Designing a minibinder against the resolvase RusA

How can a helical protein grip a surface that mixes oily side chains with charges of both signs? That is the problem posed by this site, spread over strands, helices and a loop of RusA, a prophage-encoded endonuclease that resolves Holliday junctions.

Target sequence: MKISFFVPGKPRGKGRPRFFKGHAVTDSKTREYEALVGERAQAAMNDLARCIGLKEADAIIDKPCDVYVVAFFAVPKSYSKVKRECALNQVLKPNKPDADNIAKIVLDGMNGIAFSDDAHVWRVVCEKRYSDTIEGVQVNVYWEEV

The starting binder, 92 residues long: SVRKKIEKLFKAIDVEFEAVLDLIFSNKSTNKQAEKAINLFEEIMKKGVKEIRKKIKKGDKELEEKADNQEEFVEDKTKDLRELLEYRKEFQ

Folding the sequences together gives this model.
Amino acid sequence: MKISFFVPGKPRGKGRPRFFKGHAVTDSKTREYEALVGERAQAAMNDLARCIGLKEADAIIDKPCDVYVVAFFAVPKSYSKVKRECALNQVLKPNKPDADNIAKIVLDGMNGIAFSDDAHVWRVVCEKRYSDTIEGVQVNVYWEEV
Amino acid sequence: SVRKKIEKLFKAIDVEFEAVLDLIFSNKSTNKQAEKAINLFEEIMKKGVKEIRKKIKKGDKELEEKADNQEEFVEDKTKDLRELLEYRKEFQ
Repeated sequence: MKISFFVPGKPRGKGRPRFFKGHAVTDSKTREYEALVGERAQAAMNDLARCIGLKEADAIIDKPCDVYVVAFFAVPKSYSKVKRECALNQVLKPNKPDADNIAKIVLDGMNGIAFSDDAHVWRVVCEKRYSDTIEGVQVNVYWEEV
Repeated sequence: SVRKKIEKLFKAIDVEFEAVLDLIFSNKSTNKQAEKAINLFEEIMKKGVKEIRKKIKKGDKELEEKADNQEEFVEDKTKDLRELLEYRKEFQ
């Protein structure tokens, strides 16, 4: 079993929370991106449920699954021609956000939507790549058929 | 059996969808090449559903519904690929 979805826009990460007056604070763009992850995951789950003849509520993953994440970053316009070519040939890799923070926002966005509990995710692979054709995050989730 | 052909088609749709995704994500593909690949994906996968329908025993509502679900899945995946290509065009 597999779902696949794309989250458009500049890839964002969800790092350690900042605290203000004892409460965790996350900026609005990070919250919006996490919500967009959830929207795209829900659409993919709904499409799968329809395809296999299940009700949407019955399609949720409640077993071990793998998550694969590829974040595509625009090559900065300030790069020289040579540096741009290195980025596009994957010799040069994006530094920020950290790959684990990108994985975190993706998993949090899917939690309660694609899978019942992120504890079911036993393997996460997250890659960062430069691109001049697309910007966003591609997500694939795999699990055994019921 | 026809059930096994439907399962095989579902897996084939996933494989070909990933191949078209890889083409769209490629730094070297053109928008014209990507558009052609999407149209070919839809054409081939819908033809696969059509061939399966020919093998369904007349009046077998369960298998006809499964074939309908597969065709809708092809349409959903084709829509996803077209939306992604439109986003890519805007990014350029």

Every structure and every effect on binding described here is computed by a predictive model, not measured.

1. The starting design has no reliably modelled position on the target, so its Glu72, in helix 3, has no defined partner. What does E72L do?

Prediction: Predicted binding is greatly improved, and E72L is carried forward. The binder settles into place with Leu72 against target Arg50. Leucine probably suits the hydrocarbon stem of that arginine and is cheaper to bury than a carboxylate.

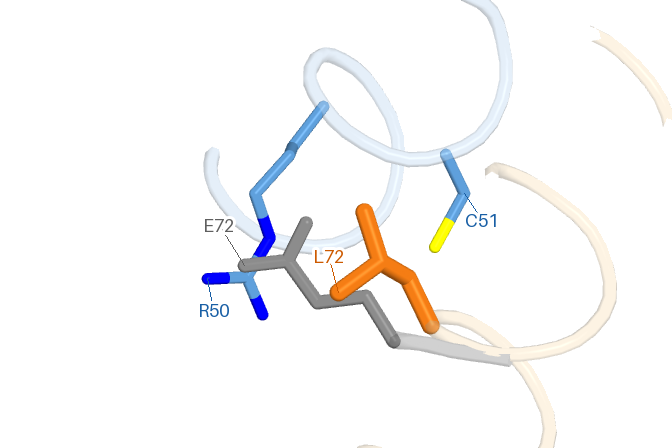
E72L near target Arg50 and Cys51, with the old side chain gray, the new one orange and target residues blue. Dashes in these pictures mark polar contacts in a single prediction; the text counts only contacts that most of the models share.

2. Binder Leu21, in helix 1, only grazes target Gln138. How does L21F fare?

Prediction: It is predicted to be strongly deleterious, so Leu21 stays. No dependable binding arrangement remains, perhaps because the ring is too bulky to fit against the target's strands.

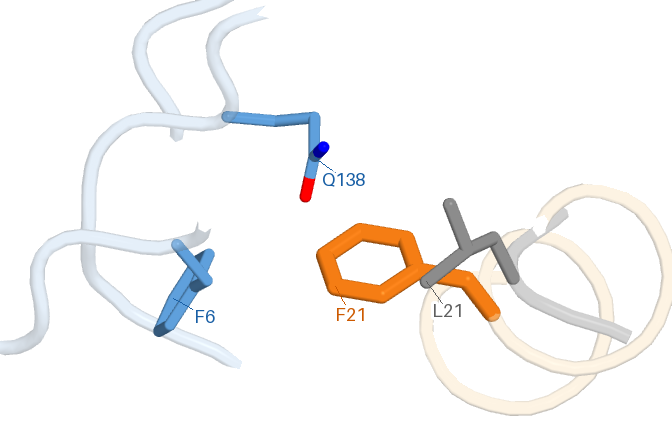
L21F beside target Phe6 and Gln138.

3. Binder Asp76, in helix 3, forms a salt bridge with target Arg50 but lies against the like-charged target Asp47. What follows from D76V?

Prediction: Predicted binding is improved, and D76V is kept. Val76 rests on target Asp47 and Cys51. Among other shifts, binder Leu72 reaches Cys51 and binder Tyr87 trades earlier contacts for a hydrogen bond to target Arg40. Relief from repulsion apparently outweighs the lost salt bridge.

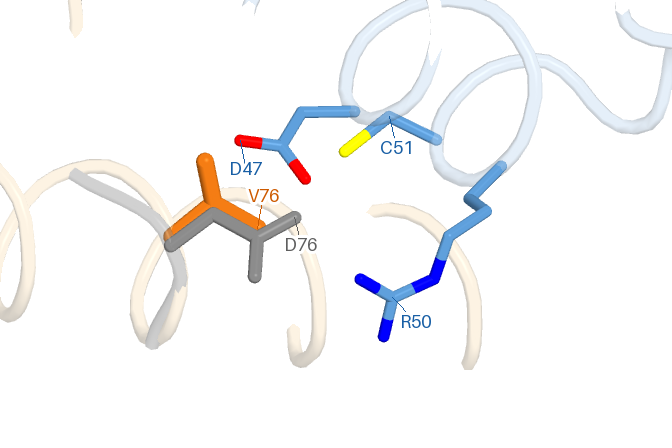
D76V with target Asp47, Arg50 and Cys51.

4. Binder Glu18, in helix 1, makes a salt bridge with target Lys2. What happens when E18D shortens it?

Prediction: Predicted binding is sharply reduced, and Glu18 stays. The binder can no longer be placed with confidence. Shorter reach may matter in this design, but there are no contacts to confirm that.

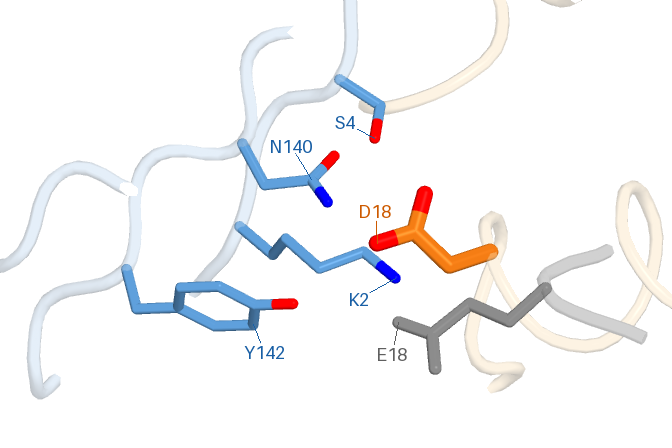
E18D laid onto the earlier design's pose, with target Lys2, Ser4, Asn140 and Tyr142.

5. Neither binder Glu43, in helix 2, nor binder Lys77, in helix 3, touches the target consistently. What is the effect of E43K+K77Y?

Prediction: The pair is predicted to be beneficial, and both substitutions are retained. Lys43 finds no lasting partner, while Tyr77 just brushes target Lys2. Binder Asp14 gains a salt bridge to Lys2, and binder Phe73 now meets target Leu48 and Ile52. The gain may come from better overall seating, and neither substitution can be credited alone.

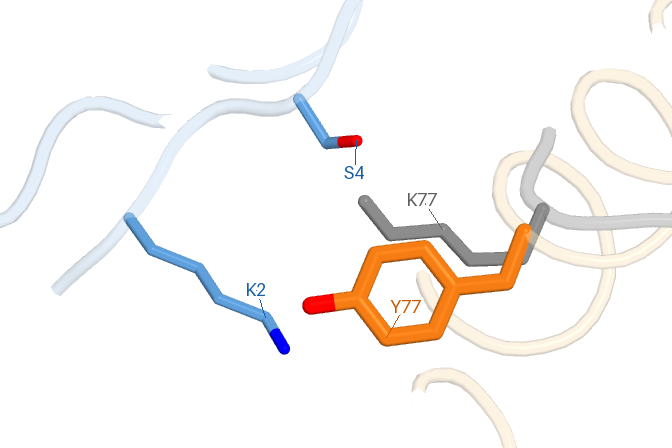
K77Y near target Lys2 and Ser4.

6. Binder Glu18 now pairs with target Lys2 and hydrogen-bonds to target Tyr142, while binder Leu72 lies on target Arg50 and Cys51. How does E18D+L72F compare with the best design so far?

Prediction: Predicted binding is greatly reduced, and neither substitution is kept. Phe72 holds the same partners, and Asp18 keeps the salt bridge but misses Tyr142. Elsewhere, contacts along the target's loop rearrange and binder Asp14 loses its salt bridge. The shorter acid, the larger ring or both could be responsible.

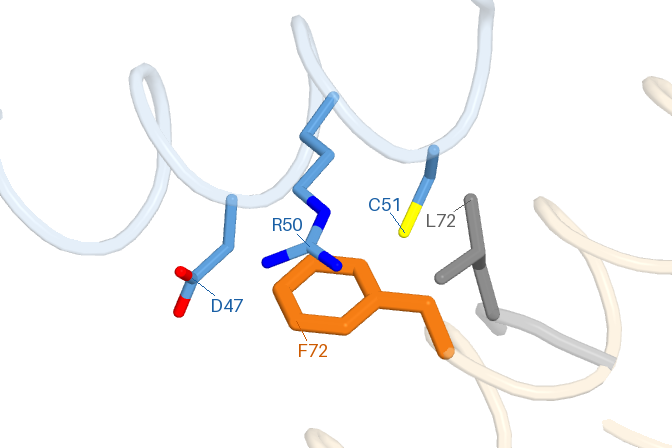
L72F with target Asp47, Arg50 and Cys51.

7. Binder Glu75, in helix 3, makes glancing contact with target Arg50. What does E75D change?

Prediction: Predicted binding is essentially unchanged, and Glu75 stays. Asp75 has no persistent partner, and binder Leu72 slips off Arg50, suggesting that these contacts with the arginine contribute little here.

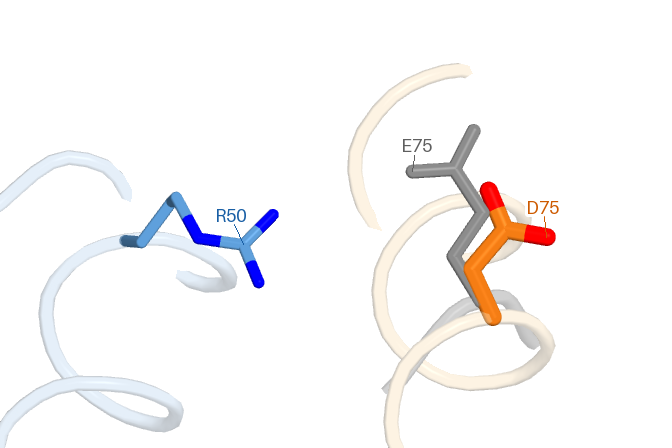
E75D beside target Arg50.

8. Binder Tyr87, in helix 3, lies against target Phe6 and Pro8 and hydrogen-bonds to target Arg40. How does Y87L fare?

Prediction: The substitution is predicted to be deleterious and is dropped. Leu87 preserves both nonpolar contacts but cannot make the hydrogen bond, a likely reason for the decline. Binder Leu84 also leaves target Ile134, and binder Asp14 loses its salt bridge.

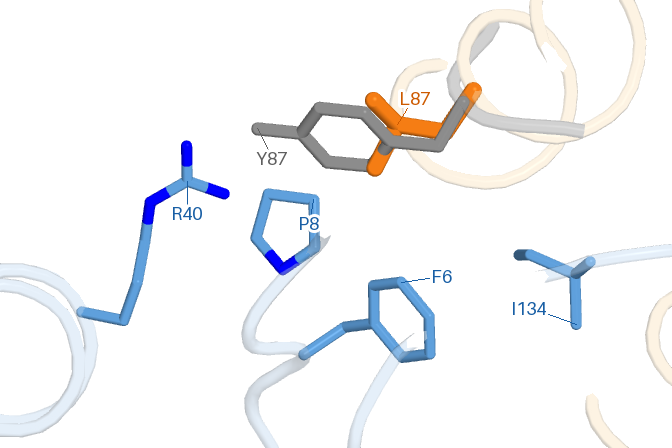
Y87L among target Phe6, Pro8, Arg40 and Ile134.

9. Binder Val76 sits against target Asp47 and Cys51. What does V76D do in the best design so far?

Prediction: Predicted binding is greatly reduced, so Val76 remains. Aspartate regains the salt bridge to target Arg50 but again puts negative charge beside Asp47, and distant contacts shift. As in design 3, the repulsion seems to cost more than the bridge returns.

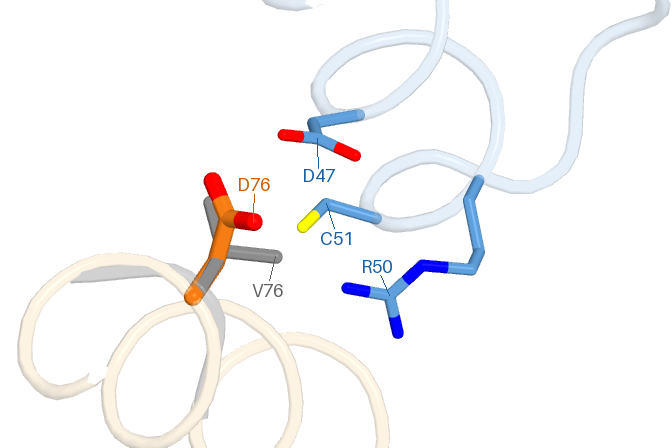
V76D with target Asp47, Arg50 and Cys51.

10. Binder Phe73, in helix 3, covers Leu48, Cys51 and Ile52 on a target helix. What comes of F73L?

Prediction: Predicted binding is reduced, and Phe73 is retained. Leu73 reaches only Cys51, and the binder's salt bridges from Asp14 and Lys79 disappear. Leucine is probably too small to span this hydrophobic patch, and new hydrogen bonds from binder Asn27 do not appear to compensate.

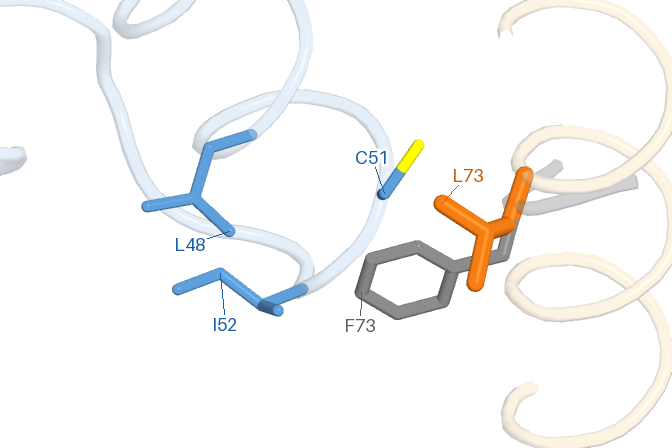
F73L against target Leu48, Cys51 and Ile52.

11. Binder Arg88, late in helix 3, leans on Thr133 in a target loop. What is the effect of R88F?

Prediction: A strongly deleterious effect is predicted, and Arg88 stays. The model finds no convincing placement, so contacts cannot explain the result. A rigid ring may fit this partly acidic loop less well than a flexible, positive side chain.

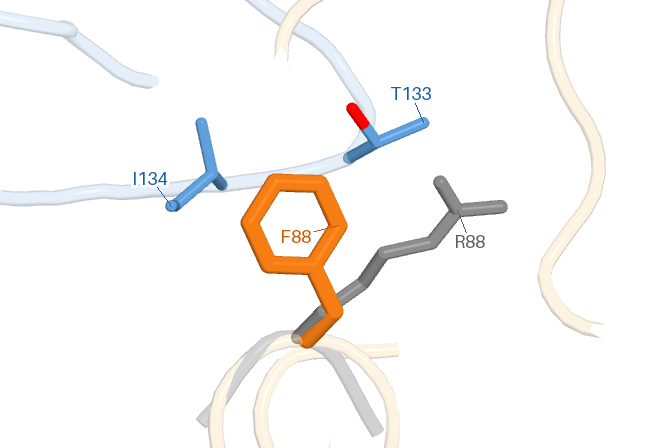
R88F near target Thr133 and Ile134.

12. Binder Phe25, in helix 1, nestles among target Phe6, Phe72, Ile134 and Gln138, and its backbone hydrogen-bonds to target Thr133. What does F25L do?

Prediction: Predicted binding is improved, and F25L joins the best design so far. Leu25 keeps the same packing partners, the backbone bond to Thr133 passes to binder Ser26, and binder Leu21 closes onto Gln138. The smaller side chain plausibly lets helix 1 sit more snugly.

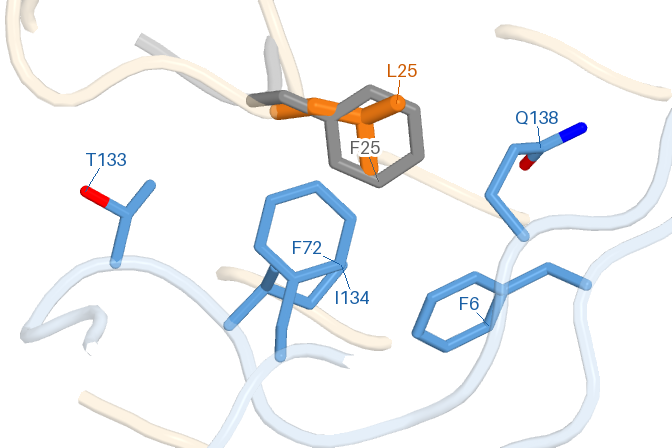
F25L among target Phe6, Phe72, Thr133, Ile134 and Gln138.

13. Binder Asp14, in helix 1, holds target Lys2 through packing, a salt bridge and a backbone hydrogen bond. How does D14E fare?

Prediction: It is predicted to be neutral and is not adopted. Glu14 only skims Lys2 and binder Tyr77 loses its packing there, but binder Glu18 moves against the lysine, which may offset the losses.

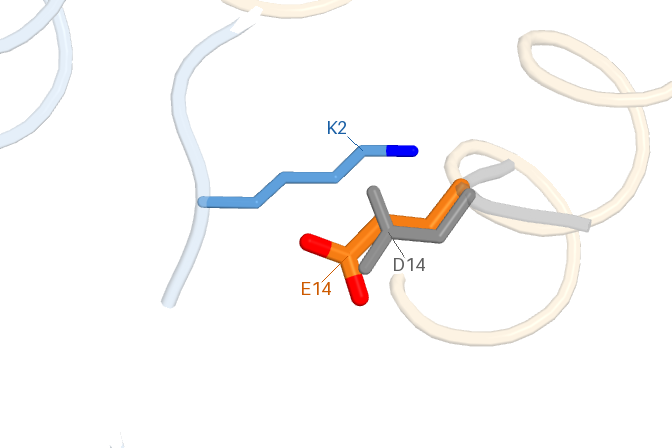
D14E beside target Lys2.

14. Binder Glu18 still bonds with target Lys2 and Tyr142. What does E18D do on its own in the best design so far?

Prediction: Predicted binding is about unchanged, and Glu18 stays. Asp18 keeps the salt bridge but loses Tyr142, and binder Tyr77 comes off Lys2. Given the contrast with design 4, the substitutions adopted since then may have made the interface more tolerant.

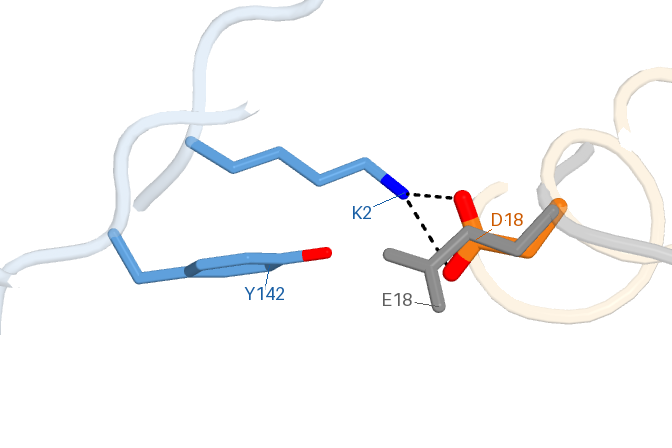
E18D with target Lys2 and Tyr142.

15. Binder Tyr87 continues to touch target Phe6 and Pro8 and to bond with target Arg40. What follows from Y87H?

Prediction: Predicted binding is reduced, so Tyr87 remains. Like leucine, histidine keeps the packing without the bond to Arg40, and binder Asn69 also loses contact with target Cys51. Both replacements suggest that tyrosine's far-reaching hydroxyl matters.

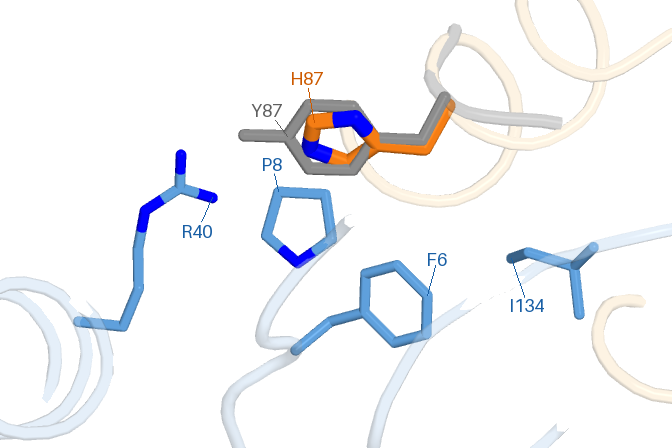
Y87H among target Phe6, Pro8, Arg40 and Ile134.

16. Binder Leu21 now rests against target Gln138. What is the effect of L21I?

Prediction: This substitution is predicted to be neutral, and Leu21 stays. Ile21 keeps the contact, while binder Glu18 replaces binder Tyr77 in packing against target Lys2. An aliphatic side chain of equal size seems to fit where phenylalanine, in an earlier design, does not.

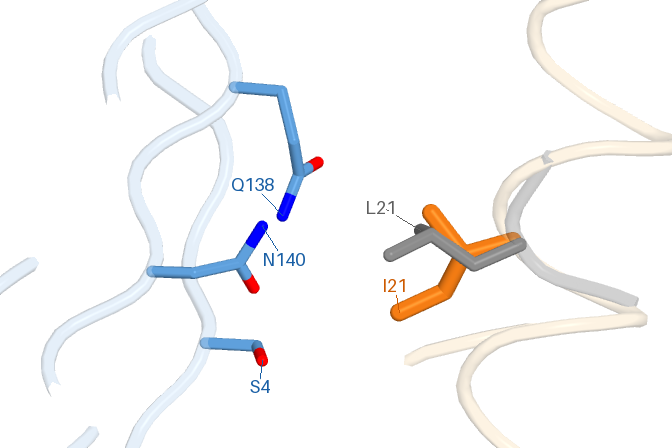
L21I near target Ser4, Gln138 and Asn140.

17. Binder Tyr77 lies against target Lys2. What does Y77E do?

Prediction: Predicted binding is greatly reduced, and Tyr77 is kept. The complex loses any well-defined arrangement, although glutamate could in principle pair with lysine. Lost packing alone is an unlikely cause, since designs 13, 14 and 16 tolerate it. Extra negative charge may be unwelcome where binder Asp14 and Glu18 already engage Lys2.

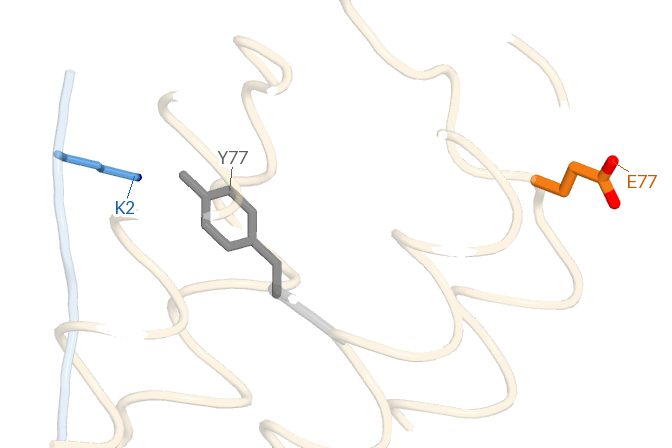
Y77E laid onto the earlier design's pose, with target Lys2.

The best design overall is design 12, which carries F25L+E43K+E72L+D76V+K77Y. Its interface is modelled with confidence, and its predicted binding is greatly improved over the start.

Final sequence: SVRKKIEKLFKAIDVEFEAVLDLILSNKSTNKQAEKAINLFEKIMKKGVKEIRKKIKKGDKELEEKADNQELFVEVYTKDLRELLEYRKEFQ

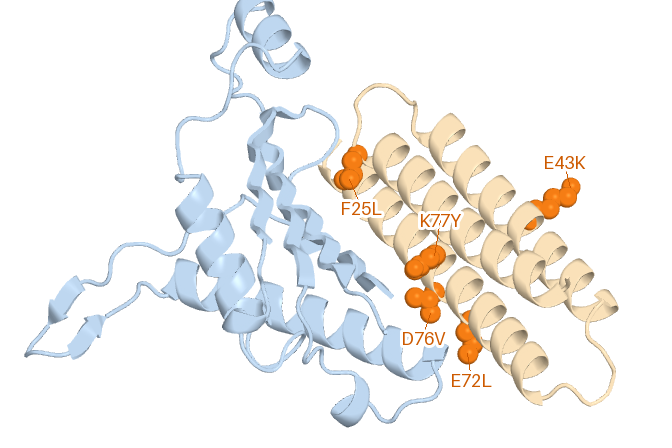
The final complex, with the target pale blue, the binder pale orange and side chains that differ from the start as orange spheres.

What does this target want from a binder? Against the target helix bearing Asp47 through Ile52, the predictions favor a nonpolar face on binder helix 3: leucine at 72, a broad phenylalanine at 73 and an uncharged valine at 76. Farther along, they favor tyrosine at 87, which combines packing with a hydrogen bond to target Arg40, and arginine at 88 beside the target's loop. Binder Leu84 and Phe91 also contact that loop, though neither is varied.

On binder helix 1, the predictions favor medium-sized aliphatic side chains facing the target's strands: leucine at 25, and leucine or isoleucine at 21. Acids at 14 and 18 sit by target Lys2, and in the final design either one can change length at little predicted cost.

The predictions argue against acids at binder positions 76 and 77, phenylalanine at 21 or 88, and smaller side chains at 73 or 87. Phenylalanine at 72 remains in doubt, because it is tried only alongside E18D.